Antibody Fv variants against an F5/8 type C domain-containing protein

The target was an F5/8 type C domain-containing protein, or one domain of it: MLPENLTAVVARNEIWTGESATEPYEAGWAKEAVVFVRALKEPKGALPKARIEISADGMHWAPEGSEFALPGAKDAVVFQRVAHFGNFLRVAASLPTGAEIVVLVTLHLKA

The starting Fv, numbered sequentially along each chain: VH: EVQLVQSGAEVKKPGSSVKVSCKASGGSFSFFAYSWVRQAPGQGLEWMGVIFPLQGDTNYAQKFQGRVTITADESTSTAYMELSSLRSEDTAVYYCARSGGSIFAFAYWGQGTLVTVSS VL: NFMLTQPHSVSESPGKTVTISCTRSSGSIENHLVQWYQQRPGSAPTTVIYENDKRPSGVPDRFSGSIDSSSNSASLTISGLKTEDEADYYCQSEELFELYAVFGGGTKLTVL

Co-folded model of the target and the binder:
Amino acid sequence: MLPENLTAVVARNEIWTGESATEPYEAGWAKEAVVFVRALKEPKGALPKARIEISADGMHWAPEGSEFALPGAKDAVVFQRVAHFGNFLRVAASLPTGAEIVVLVTLHLKA
Amino acid sequence: EVQLVQSGAEVKKPGSSVKVSCKASGGSFSFFAYSWVRQAPGQGLEWMGVIFPLQGDTNYAQKFQGRVTITADESTSTAYMELSSLRSEDTAVYYCARSGGSIFAFAYWGQGTLVTVSS
Amino acid sequence: NFMLTQPHSVSESPGKTVTISCTRSSGSIENHLVQWYQQRPGSAPTTVIYENDKRPSGVPDRFSGSIDSSSNSASLTISGLKTEDEADYYCQSEELFELYAVFGGGTKLTVL
């Protein structure tokens, strides 16, 4: 069975503080993705933007260029579309001292 | 407590437009998706489209593409749905719904707005 | 786009169990979330199941949701049926890549 699309959970109930990122996802089979970030609890502090990062090997990361706001309320969900990301994809954020968000991050990928 | 309060019932002539409002209270506005869903008399629920106020993005069901416009006013915490070129088959109750948790899990519903299209 | 197919009506006696099916025509149902709404005449819909199998606060645990990937379907099961459960029930799912939602045609539940 060849997938036409797939939903992947890349962070489940993770507490993000400081330098945070999802596990690398091997997305080389997909042409396009939509990234979803949900706040599972009321966030604390001043939230930065999240960013999309890409990698050829899953170990060395470069900015893809997209940035988007993190969800600022419990149960809020934000999304970011991304394409042309090559092999590995992740979502990252640099949270300042005092900021915290508990996230669910999913990718919806299409071949 | 999140509440969605919609504007009142409307009677419209074919070929005109209608704009229904949905005022949200009791929570953050911009971080949630707002969908519009309609129900013709004796019929089922039909999704029309969504707005994501924070991103500024909208998406519409193909059936309504070109006739529906969904907007949001962050300063008043109000979503709007405008349907143009009205026909008699557009007679329906129009609901707004807010996401909660996932973007299409409609946790909160407005009370509905009856729009009657008749000559 | 895809369709969600529900039976037009189901009926069952008080105290018994009913299951309402919801079959997705294309795309894998397990890649997306399914909600179930109850609607009584003259009222807005209310959520009885969200995110496949979760109940909102205040919904009795005799309401349950499930997904069957092999038949590409979702089910709403109501056990211990009560006359107040008589209503229309809609399933609803989504396409997350293109960001749209679809409702099933609805099922009229009669409790005899």

All structures and binding outcomes here are predictions, with no experimental measurements behind them.

The first candidate combined heavy-chain F32Y, F52I and G101Y with light-chain H32N. Predicted affinity was greatly reduced. In the parent sequence, heavy-chain Phe32 lay against target Ala73, Asp75 and Ala76, heavy-chain Phe52 against target Phe79, and the backbone of heavy-chain Gly101 hydrogen-bonded to target Arg38 and Asp75. The variant could not be placed reliably, so no single mutation could be blamed.

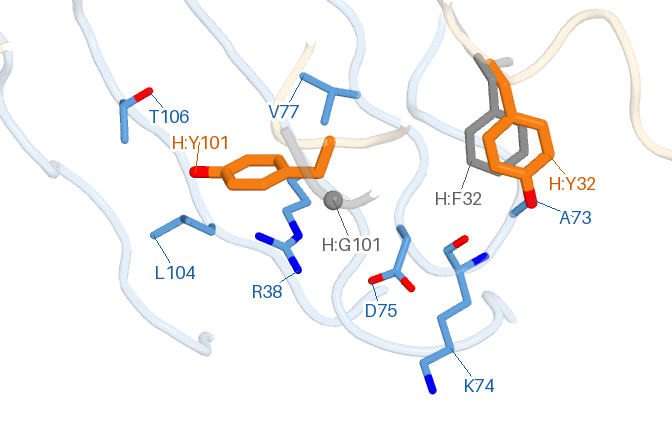
Heavy-chain G101Y and F32Y, overlaid on the parent pose near target Arg38 and Asp75, with old side chains gray, new ones orange and target residues blue. Each close-up shows one of several predicted models, with close polar atoms joined by dashes; the text goes by what most predictions agree on, which may be fewer bonds.

The binder was next changed by heavy-chain F32Y and D57E. Computed binding improved, and both entered the parent sequence. Tyr32 kept target Ala73 and Ala76, gave up Asp75 and hydrogen-bonded to the Lys74 backbone, plausibly through its added hydroxyl. Glu57, like the shorter aspartate, touched target Phe79 and formed a salt bridge with Arg81. The new bond or the longer acid may have helped, although heavy-chain Ile103 lost contact with target Phe36.

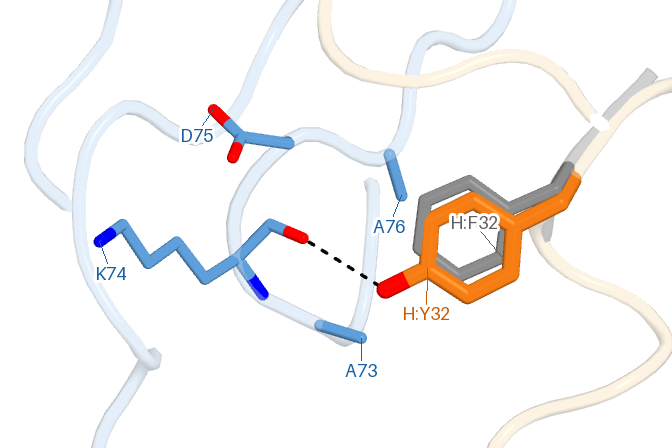
Heavy-chain F32Y beside target Ala73, Lys74, Asp75 and Ala76.

Heavy-chain A107I was modeled with light-chain S28N, H32N and F97L, and the set appeared to enhance binding. All four were carried forward. Only Leu97 made steady contact, retaining target Asn5, His108 and Lys110 while losing the phenylalanine's contact with Leu109. A smaller, flexible hydrophobe may have fitted this strand better, though its effect was not isolated. In the heavy chain, Gln55 gained a hydrogen bond to the target Phe79 backbone, and Gly101 lost its bond to target Arg38.

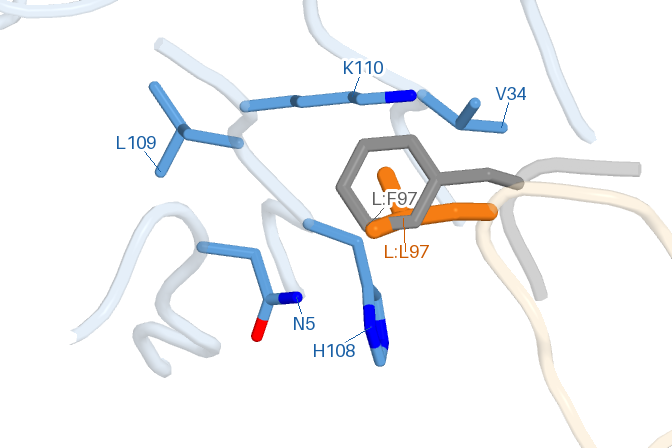
Light-chain F97L among target Asn5, His108, Leu109 and Lys110.

As far as predicted binding went, heavy-chain L54Y with Q55V was detrimental. Where Leu54 had only grazed target Ala69 and Val78, tyrosine settled against them and hydrogen-bonded to the Leu70 backbone. Val55 still touched target Phe79 but lacked the amide to bond with its backbone. That loss, along with lost contacts from heavy-chain Phe31 and Tyr32 to target Pro71 and Ala73, may have outweighed the gains.

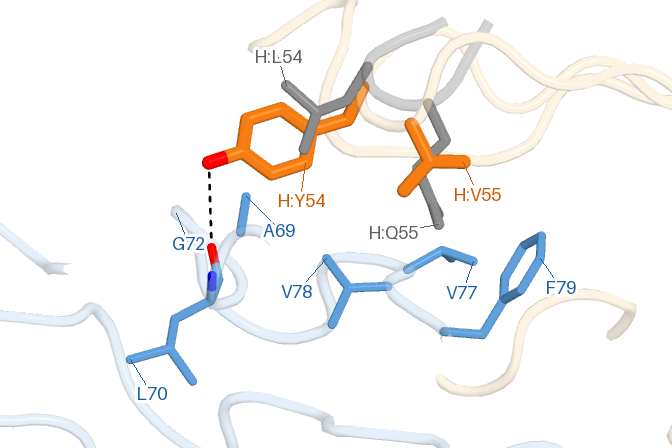
Heavy-chain L54Y and Q55V near target Ala69, Leu70, Val78 and Phe79.

When heavy-chain E57F with light-chain L97V was compared with the parent sequence, the predicted advantage went to the parent. Phe57 rested against target Phe79 and Arg81 but could not replace the glutamate's salt bridge, a plausible cost. Val97 kept target His108 and Lys110 while trading Asn5 for Glu32 and Val34, a shift that may also have mattered.

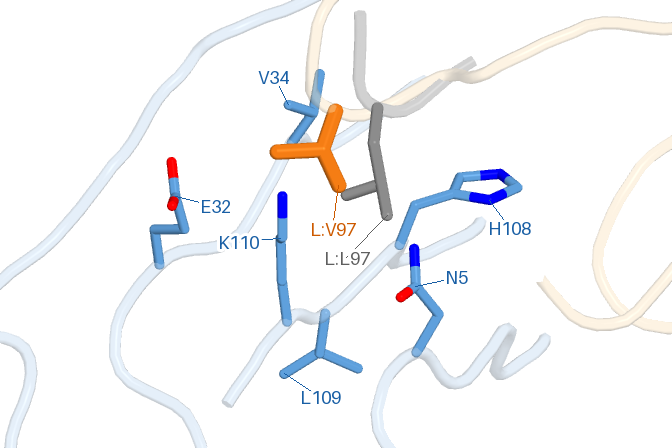
Light-chain L97V with target Asn5, Glu32, Val34, His108 and Lys110.

Heavy-chain G101Y with light-chain L97F was predicted to be detrimental relative to the parent sequence. Tyr101 leaned on target Arg38 and Asp75, its backbone bonding to Arg38 where glycine's had bonded to Asp75. Phe97 left target Asn5 and reached Glu32, Ala33 and Val34, much as valine had. A new salt bridge from light-chain Glu98 to target Lys110 did not rescue the candidate.

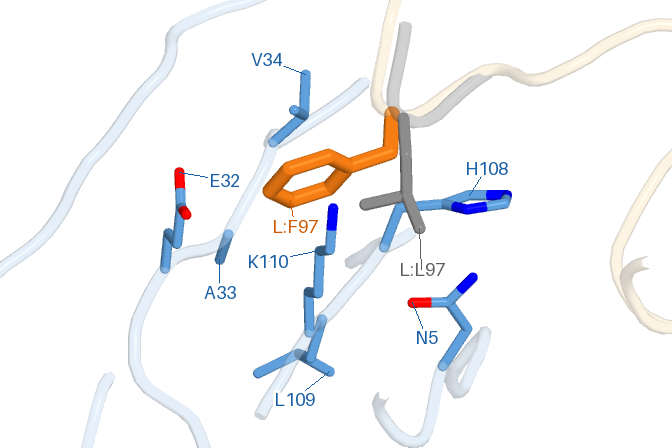
Light-chain L97F with target Asn5, Glu32, Ala33, Val34 and His108.

After heavy-chain S28T, F31L and Y32F with light-chain L97F, computed affinity was reduced. Thr28 lost serine's marginal contact with target Ala73. Leu31 kept target Gly72 and Ala73 but not Pro71 or Ala76, and Phe32 kept only target Ala76, forfeiting the Lys74 backbone bond. Phe97 again moved toward target Glu32 and Val34, leaving Asn5 and His108. Both that shift and the thinner coverage of the target loop could have contributed.

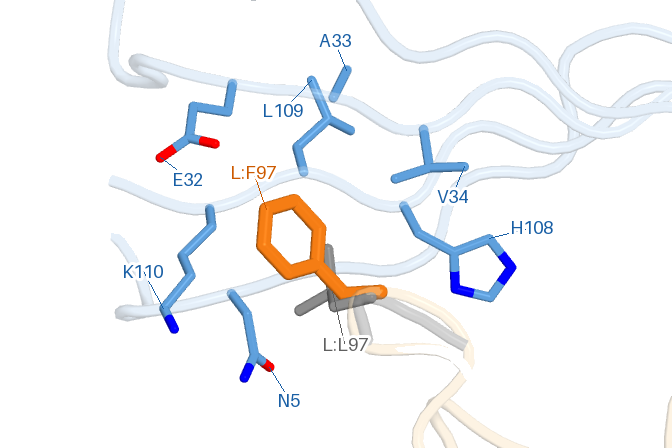
Light-chain L97F among target Asn5, Glu32, Val34, His108 and Lys110.

Another candidate introduced heavy-chain F52Q and E57W with light-chain L96Y and L97R. Severe predicted impairment followed, with no dependable pose to inspect. The mutations removed a ring that had touched target Phe79 and the acid paired with Arg81. They also enlarged a leucine lying against target Phe36 and His108 and put a positive charge where another leucine had met Lys110. Any of these might have been disruptive.

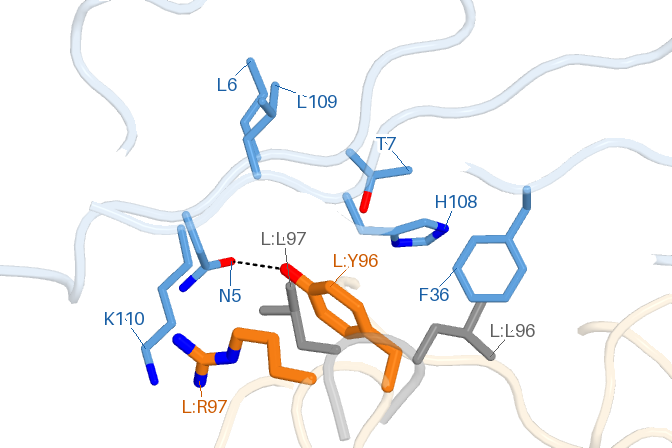
Light-chain L97R and L96Y near target Phe36, His108 and Lys110.

Modeling heavy-chain F31Q with S102L appeared to leave binding about the same, and the parent sequence was retained. Gln31 stayed against target Gly72 and Ala73, exchanging the ring's contacts with Pro71 and Ala76 for a hydrogen bond to the Gly72 backbone. Exposed loop backbone can accept a polar partner, which perhaps balanced the lost packing. Leu102, like serine, only brushed target Arg38 and Val77.

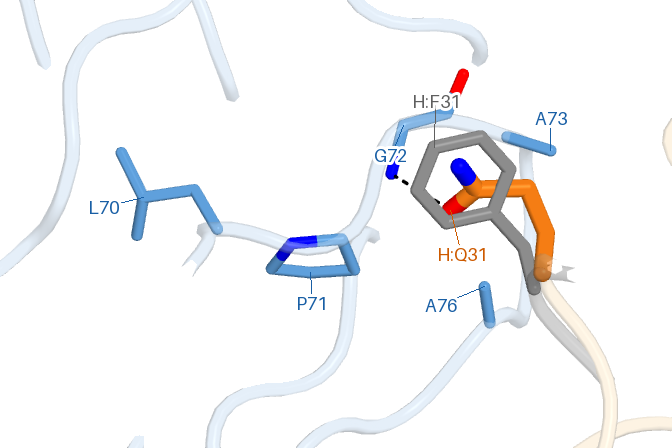
Heavy-chain F31Q beside target Pro71, Gly72, Ala73 and Ala76.

For modeled binding, heavy-chain Q55F with E57T was strongly detrimental. No trustworthy complex emerged. Phenylalanine could not supply glutamine's hydrogen bond to the target Phe79 backbone, nor threonine the salt bridge to target Arg81, so the likely explanation was the loss of neighboring polar anchors together.

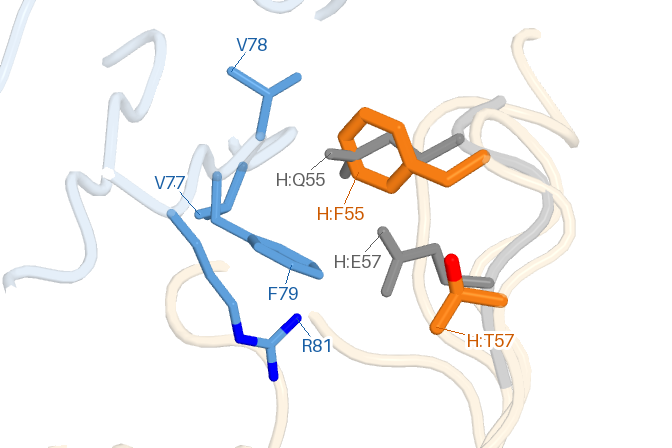
Heavy-chain Q55F and E57T near target Val77, Phe79 and Arg81.

Setting heavy-chain Q55V with light-chain N31Y against the parent sequence gave the parent a large predicted advantage. Val55 again lost the bond to the target Phe79 backbone. Light-chain Asn31 had hydrogen-bonded to target Asn5 and, through its own backbone, to Thr7, whereas tyrosine merely lay against Leu6 and Thr7. Packing seemed a poor substitute for these hydrogen bonds.

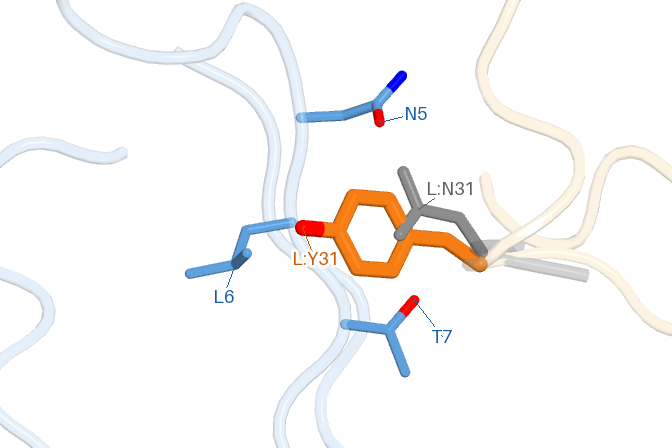
Light-chain N31Y beside target Asn5, Leu6 and Thr7.

Heavy-chain S28T with G101Y was expected to benefit binding, and both joined the parent sequence. Thr28 made no steady contact, where serine had grazed target Ala73. The Tyr101 backbone bonded to target Arg38 as well as Asp75, perhaps because replacing glycine stiffened the binder loop. The gain came despite lost contacts with target Pro71 and Ala73 and the loss of heavy-chain Gln55's bond to target Phe79, so that particular bond was dispensable. Both mutations had appeared in poorer candidates, suggesting that their companions mattered.

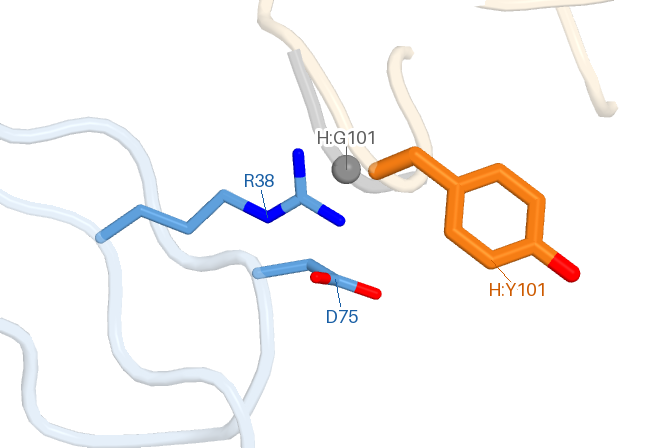
Heavy-chain G101Y with target Arg38 and Asp75.

After heavy-chain F31R and Y101R, predicted affinity fell sharply, and the binder's position was uncertain. Phe31 had covered target Gly72, Ala73 and Ala76 and shared a backbone hydrogen bond with Val77, while Tyr101 had bridged target Arg38 and Asp75. Added positive charge near Arg38 may have been unfavorable, but there were no reliable contacts to confirm it.

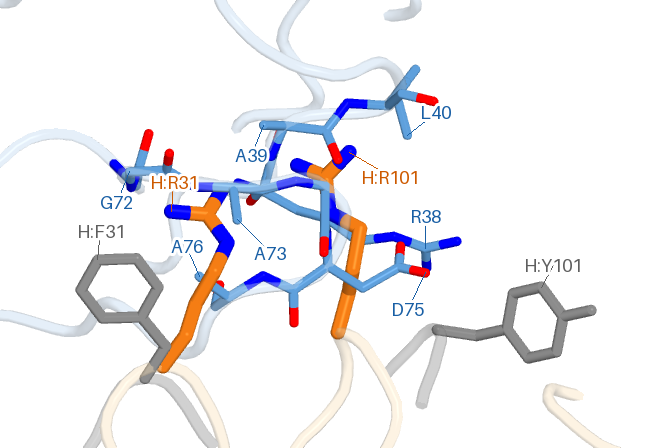
Heavy-chain Y101R and F31R, overlaid on the parent pose near target Arg38, Gly72 and Asp75.

The binder was then altered by heavy-chain S102V and light-chain L97W, and a large computed impairment followed. Val102 lost serine's faint contact with target Arg38, while Trp97 met the same target residues as leucine: Asn5, His108, Leu109 and Lys110. These local contacts did not explain the drop. Elsewhere, light-chain Glu51 lost its salt bridge to target Arg38 and light-chain Asn31 its packing against target Thr7, so added bulk may have displaced the light chain.

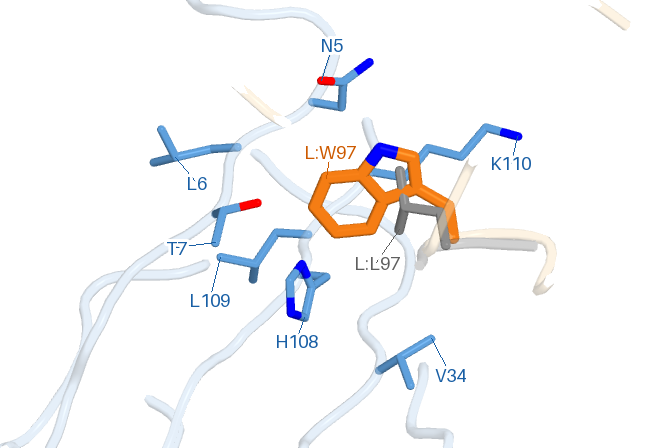
Light-chain L97W among target Asn5, Thr7, His108 and Lys110.

Heavy-chain F31R and F52L were modeled with light-chain N31D and L99P, and appeared to impair binding severely. The complex was too uncertain to assign new contacts. Heavy-chain Phe31 had covered the target loop around Ala73, and light-chain Asn31 had engaged target Thr7. Heavy-chain Phe52 and light-chain Leu99 had both pressed on target Phe79. New charges, a lost ring or proline's backbone constraint could each have been responsible.

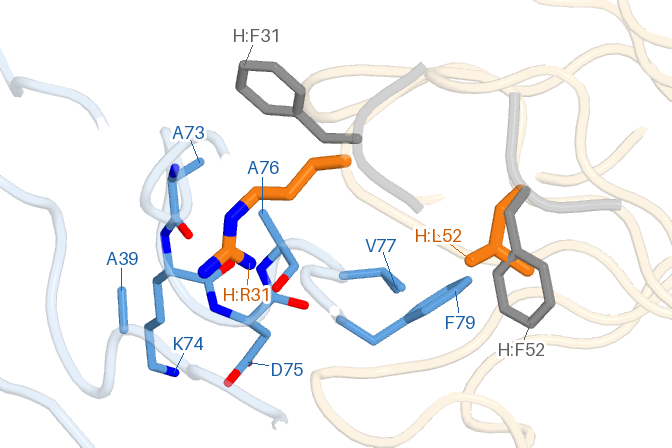
Heavy-chain F31R and F52L, overlaid on the parent pose near target Ala73, Val77 and Phe79.

The best design carried heavy-chain S28T, F32Y, D57E, G101Y and A107I with light-chain S28N, H32N and F97L. It had a confidently modeled interface and was predicted to bind far better than the start: VH: EVQLVQSGAEVKKPGSSVKVSCKASGGTFSFYAYSWVRQAPGQGLEWMGVIFPLQGETNYAQKFQGRVTITADESTSTAYMELSSLRSEDTAVYYCARSGYSIFAFIYWGQGTLVTVSS VL: NFMLTQPHSVSESPGKTVTISCTRSSGNIENNLVQWYQQRPGSAPTTVIYENDKRPSGVPDRFSGSIDSSSNSASLTISGLKTEDEADYYCQSEELLELYAVFGGGTKLTVL

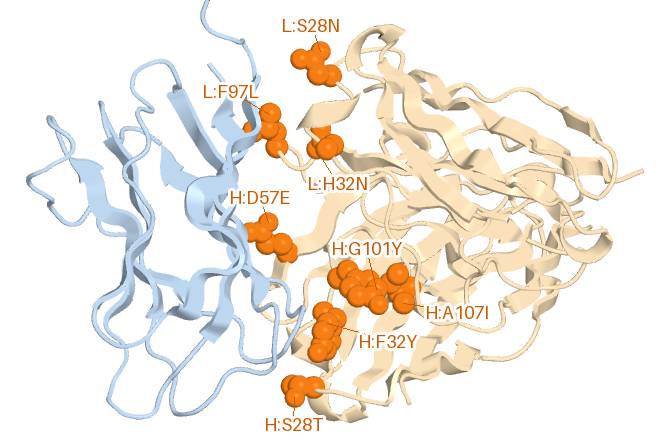
The whole final complex, with the target pale blue, the binder pale orange and side chains that differ from the start as orange spheres.

The predictions favored hydrophobic cover over target Phe36, Val77 and Phe79, supplied by heavy-chain Phe52 and Ile103 and light-chain Leu96 and Leu99, with a leucine at light-chain 97 against target Asn5, His108 and Lys110. Around that core they favored acids, heavy-chain Glu57 and light-chain Glu51, facing target Arg81 and Arg38 respectively. Amides were preferred at heavy-chain Gln55, which ended up bonded to the target Val77 backbone, and at light-chain Asn31 beside target Thr7. The target loop from Gly72 to Val77 suited heavy-chain Phe31, Tyr32 and Tyr101, through packing and backbone bonds, although glutamine seemed tolerated at heavy-chain 31.

The predictions disfavored candidates that replaced heavy-chain Phe52, removed the acid at heavy-chain 57, made heavy-chain 55 hydrophobic, replaced light-chain Asn31 or Leu97, or added arginine at the interface. Extra contacts alone did not ensure better predicted binding. Because every candidate carried several mutations, each preference for a single position remained an inference.